Substitutions in an antibody Fv designed against Arabidopsis NERD

The target was a sequence from zinc finger CCCH domain-containing protein 19 (NERD) of Arabidopsis thaliana.

Target sequence: SDETMEWASKELLDLVVHMRRGDRSFLPMLEVQTLLLAYIKRYNLRDPRRKSQVICDSRLQNLFGKSHVGHFEMLNLLDSHFLK

Starting Fv, numbered sequentially along each chain: VH: QVQLVESGGGVVQPGRSLRLSCTASGFTFNDFDMHWVRQAPGKGLEWVAARSFDGRDKWYADSVKGRFTISRDNSKNILFLQMDSLRLEDTAVYYCARDDWADAFDIWGQGTLVTFSS VL: DIQMTQSPSSVSASVGDRVTITCRASQGIYSYLAWYQQKPGKAPKLLIYDASSLQSGVPSRFSGSGSGSDFTLTISSLQPEDFATYYCQQTNVFPYTFGGGTKVEHK

All structures and outcomes were predicted by a model rather than measured, and real binding may differ.

The first mutant carried heavy-chain F53->T, replacing a CDR-H2 ring that lay against target S52 and Q53. Predicted binding was much weaker. No reliable complex was obtained, possibly because the small, branched threonine could not cover the same surface.

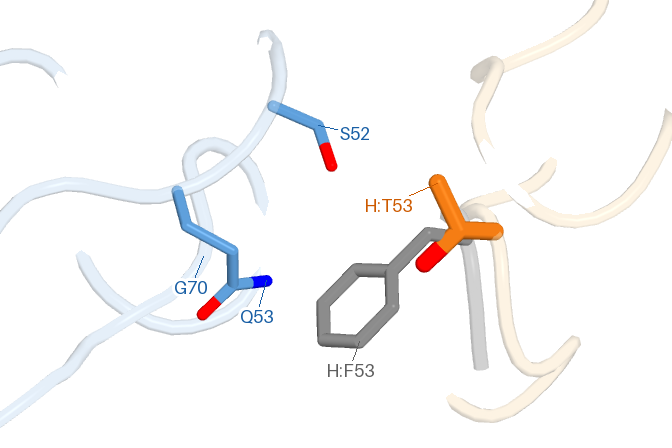
Heavy-chain F53->T is shown near target S52, Q53 and G70, with the old side chain gray, the new one orange and the target residues blue. In every panel, a dashed line is a polar contact in that particular model; a bond that most other predictions lack is treated as absent in the text.

Heavy-chain D57->M replaced a CDR-H2 aspartate that touched target F72 and hydrogen-bonded to N76. The mutant ranked far lower and could not be placed with confidence. Methionine is longer and a poor hydrogen-bond partner, so it probably could not reproduce the polar contact.

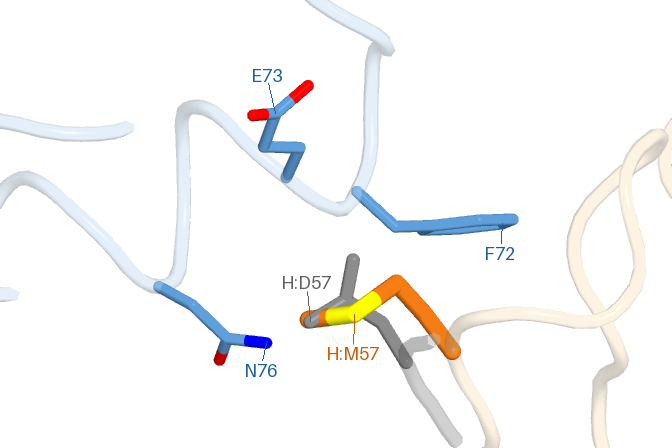
Heavy-chain D57->M is shown with target F72, E73 and N76.

In CDR-H3, heavy-chain D100->Y altered a residue that only grazed target K51. The calculation strongly disfavored it and left the binding mode uncertain. So slight a contact did not explain the result, although lost attraction to the lysine or crowding by the ring may have contributed.

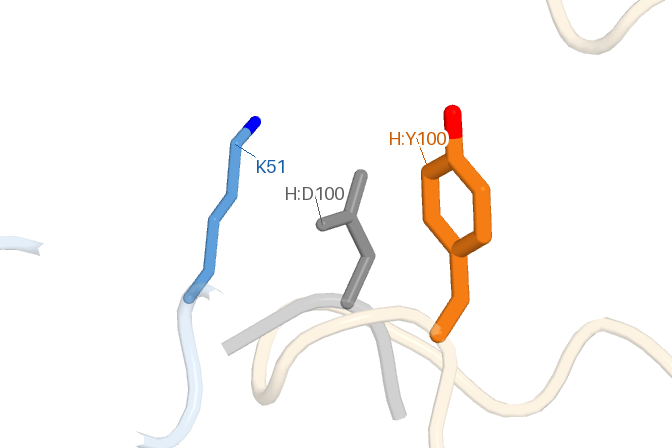
Heavy-chain D100->Y is shown beside target K51.

Heavy-chain F53->Y added a hydroxyl to the ring resting on target S52 and Q53. Predicted affinity was much higher, and this mutant became the parent sequence. The tyrosine kept both contacts and hydrogen-bonded to Q53, while light-chain S31 gained a hydrogen bond to target K41. Unlike threonine, tyrosine apparently offered this polar patch a hydroxyl without giving up aromatic packing.

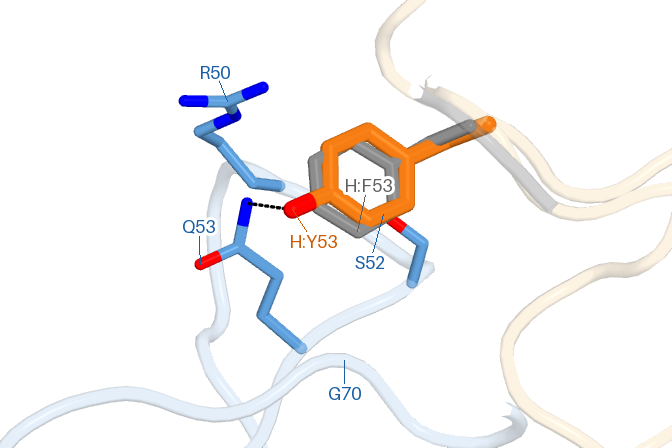
Heavy-chain F53->Y is shown with target R50, S52, Q53 and G70.

Light-chain Y32->W replaced a CDR-L1 tyrosine that contacted target L37 and K41 and hydrogen-bonded to the L37 backbone. The substitution was predicted to be highly advantageous and was carried forward. Tryptophan lost the hydrogen bond but still touched both residues and also reached target R46. Its larger ring probably covered more of this patch, where leucine and the long stems of the basic side chains offer nonpolar surface.

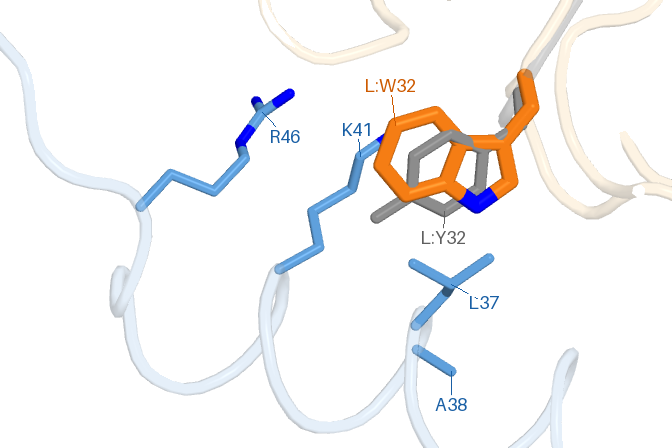
Light-chain Y32->W is shown with target L37, A38, K41 and R46.

Heavy-chain F32->W was combined with light-chain N92->V. The CDR-H1 phenylalanine had rested against target K51, and the CDR-L3 asparagine had touched and hydrogen-bonded to target T34. Predicted binding was essentially unchanged, and the parent sequence was retained. Tryptophan stayed against K51, while valine lost the hydrogen bond and contacted target T34 and L37. Elsewhere, heavy-chain W59 gained packing against target N76, light-chain Y30 against L35 and light-chain D50 against K41, but heavy-chain W101 lost contact with L37. These gains and losses may have offset each other.

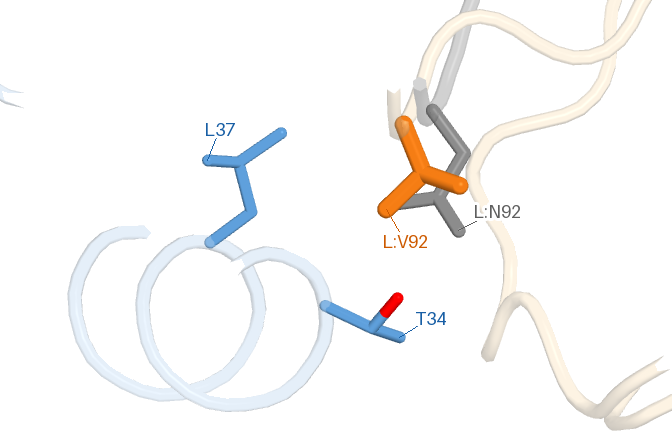
Light-chain N92->V is shown with target T34 and L37.

Heavy-chain W101->Y and A102->Y changed adjacent CDR-H3 residues. The tryptophan had nestled among target L37, I40, R46, K51, S52, Q53, V54 and H71, with hydrogen bonds from its backbone to R46 and the K51 backbone, and from its ring to the Q53 backbone. The alanine had only brushed target H71. The pair was predicted to be severely damaging, and no dependable pose emerged. Tyrosine may have filled the tryptophan's site poorly or crowded the loop at position 102, but the effects could not be separated.

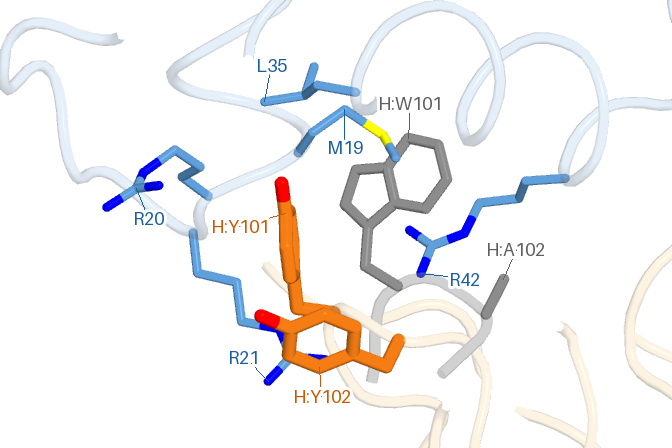
Heavy-chain W101->Y and A102->Y are shown with target M19, R20, R21, L35 and R42, with the old binder overlaid on the new pose.

Heavy-chain A50->W enlarged a CDR-H2 residue that sat against target F72. This mutant ranked far below the parent sequence, and its contacts could not be assigned reliably. Because heavy-chain D33, S52, D57 and W59 and light-chain F94 also surrounded F72, there was probably no room for an indole ring.

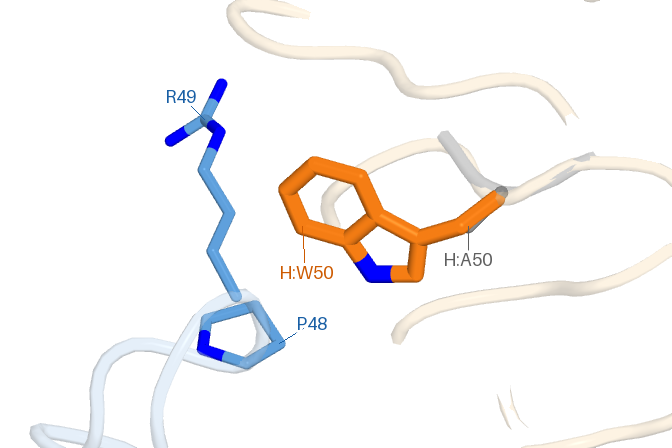
Heavy-chain A50->W is shown with target P48 and R49, with the old binder overlaid on the new pose.

Heavy-chain D99->S removed a CDR-H3 carboxylate in marginal contact with target K51 and F72. Predicted affinity was much lower, and the placement of the Fv was uncertain. The direct contacts offered little explanation, though the aspartate may have supported the loop's shape or complemented the nearby positive charge.

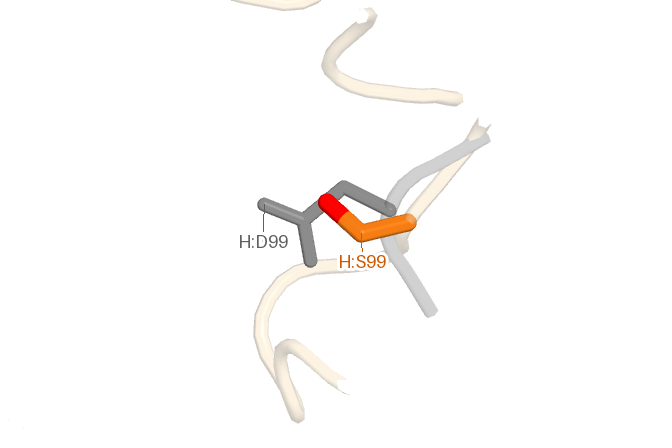
Heavy-chain D99->S is shown with the old binder overlaid on the new pose and no target residue near enough to draw.

Heavy-chain F32->Y and R51->I were made together, replacing the ring against target K51 and a CDR-H2 arginine that scarcely reached target F72. The calculation slightly favored this mutant, which became the parent sequence. Both new residues made the same contacts as the old ones, and heavy-chain Y53 lost its hydrogen bond to target Q53, suggesting that this bond was dispensable. The contacts did not account for the small gain, and neither substitution could be credited alone.

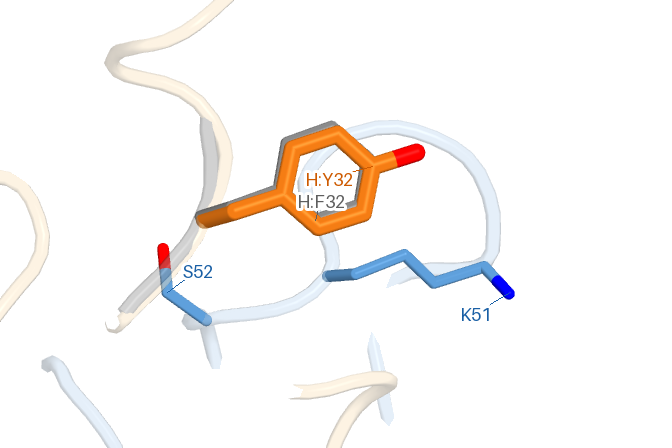
Heavy-chain F32->Y is shown with target K51 and S52.

Heavy-chain Y53->S and W101->V replaced the ring now lying against target R50, S52 and Q53 and the tryptophan lodged among target L37, I40, V54, H71 and their neighbors. Predicted binding was far weaker, with no trustworthy model of the complex. Either loss of aromatic surface could have been responsible, in keeping with the earlier mutants that shrank these side chains.

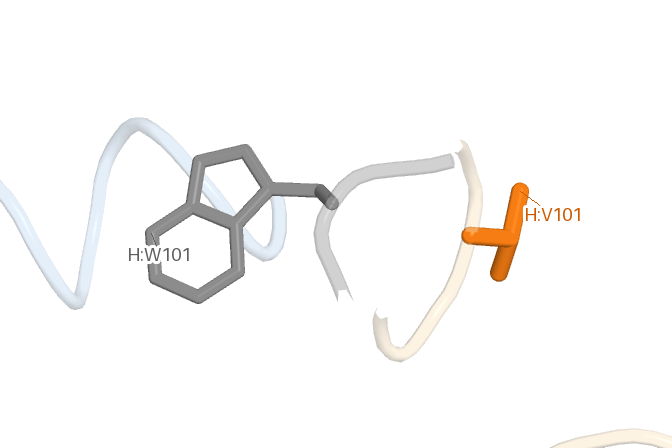
Heavy-chain W101->V is shown with the old binder overlaid on the new pose and no target residue within drawing range.

Heavy-chain Y32->K and I51->R exchanged the ring on target K51 for lysine and restored the starting arginine at the fringe of target F72. The mutant ranked much lower and had no well-defined pose. It differed only at heavy-chain position 32 from the previous parent sequence, which had ranked just below the current one, so the lysine was the likely cause. It presumably sacrificed ring packing and brought a like charge close to target K51.

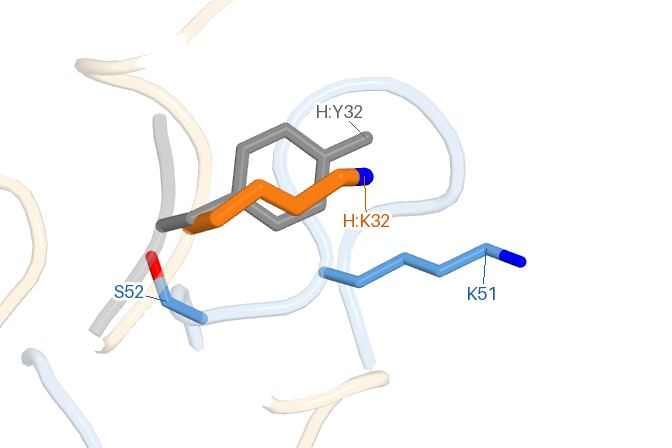
Heavy-chain Y32->K is shown with target K51 and S52.

Heavy-chain N30->D added a negative charge at a CDR-H1 residue whose backbone hydrogen-bonded to target R50. The substitution was predicted to be tolerated, with no clear change in rank, and was not kept. Aspartate made the same bond and formed no salt bridge, so the side chain probably mattered little to this contact.

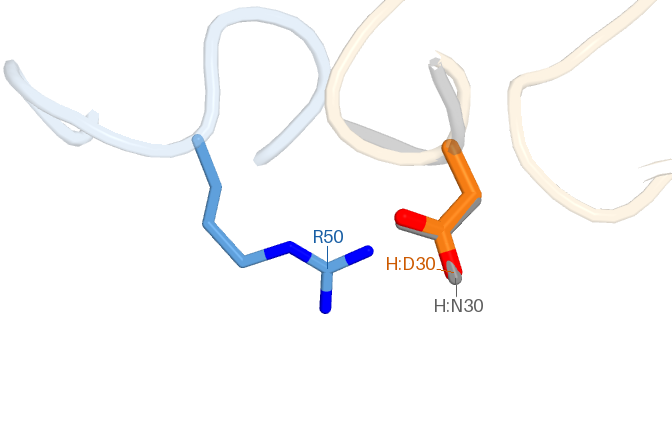
Heavy-chain N30->D is shown beside target R50.

Heavy-chain I51->R was paired with heavy-chain Y53->I. The isoleucine at 51 had made only glancing contact with target F72, whereas the tyrosine had covered target R50, S52 and Q53. The combination was strongly disfavored by the calculation, and its interface could not be modelled confidently. Loss of the ring was the more plausible cause, since earlier parent sequences had accommodated heavy-chain R51 and every mutant without an aromatic residue at 53 had ranked far lower.

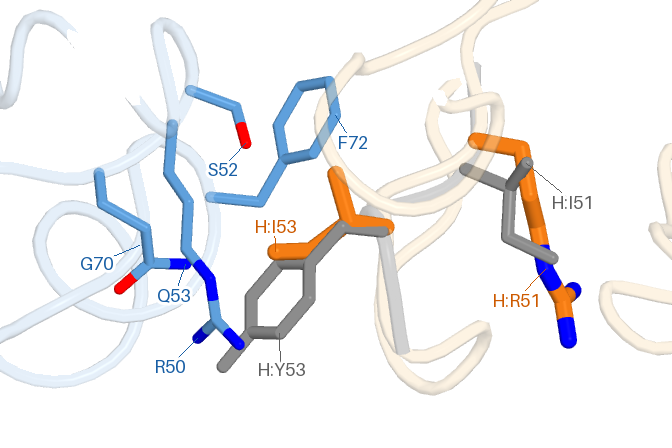
Heavy-chain Y53->I and I51->R are shown with target R50, S52, Q53, G70 and F72.

The best design overall carried heavy-chain F32->Y, R51->I and F53->Y together with light-chain Y32->W. It ranked far higher than the starting Fv, and its interface was predicted with confidence.

Final sequence: VH: QVQLVESGGGVVQPGRSLRLSCTASGFTFNDYDMHWVRQAPGKGLEWVAAISYDGRDKWYADSVKGRFTISRDNSKNILFLQMDSLRLEDTAVYYCARDDWADAFDIWGQGTLVTFSS VL: DIQMTQSPSSVSASVGDRVTITCRASQGIYSWLAWYQQKPGKAPKLLIYDASSLQSGVPSRFSGSGSGSDFTLTISSLQPEDFATYYCQQTNVFPYTFGGGTKVEHK

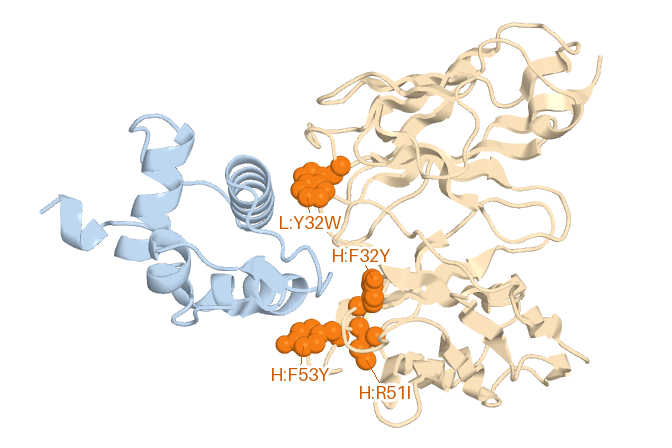
The whole final complex is shown with the target pale blue, the binder pale orange and the side chains that differ from the start as orange spheres.

Taken together, the predictions favored a binder that met this basic target surface with aromatic rings and acidic side chains. Heavy-chain W101 formed the core of the modelled interface. The largest predicted gains came from tyrosine at heavy-chain 53, against target R50, S52 and Q53, and tryptophan at light-chain 32, against target L37, K41 and R46. Heavy-chain 32 appeared to need a ring against target K51, with phenylalanine, tyrosine and tryptophan all accommodated. Near target F72, the calculation preferred a small alanine at heavy-chain 50 and an aspartate at 57 that could bond to target N76.

Aspartates were also favored at heavy-chain 99 and 100, despite their initially faint contacts. In the final model, heavy-chain D31, D100 and D103 formed salt bridges with target R50, K51 and R46, respectively, as did light-chain D50 with target K41, although only D100 among these was varied. The predictions argued against shrinking the heavy-chain rings at 53 and 101 (the latter tested only in double mutants), adding bulk at 50, placing lysine at 32, or removing the acids at 57, 99 and 100.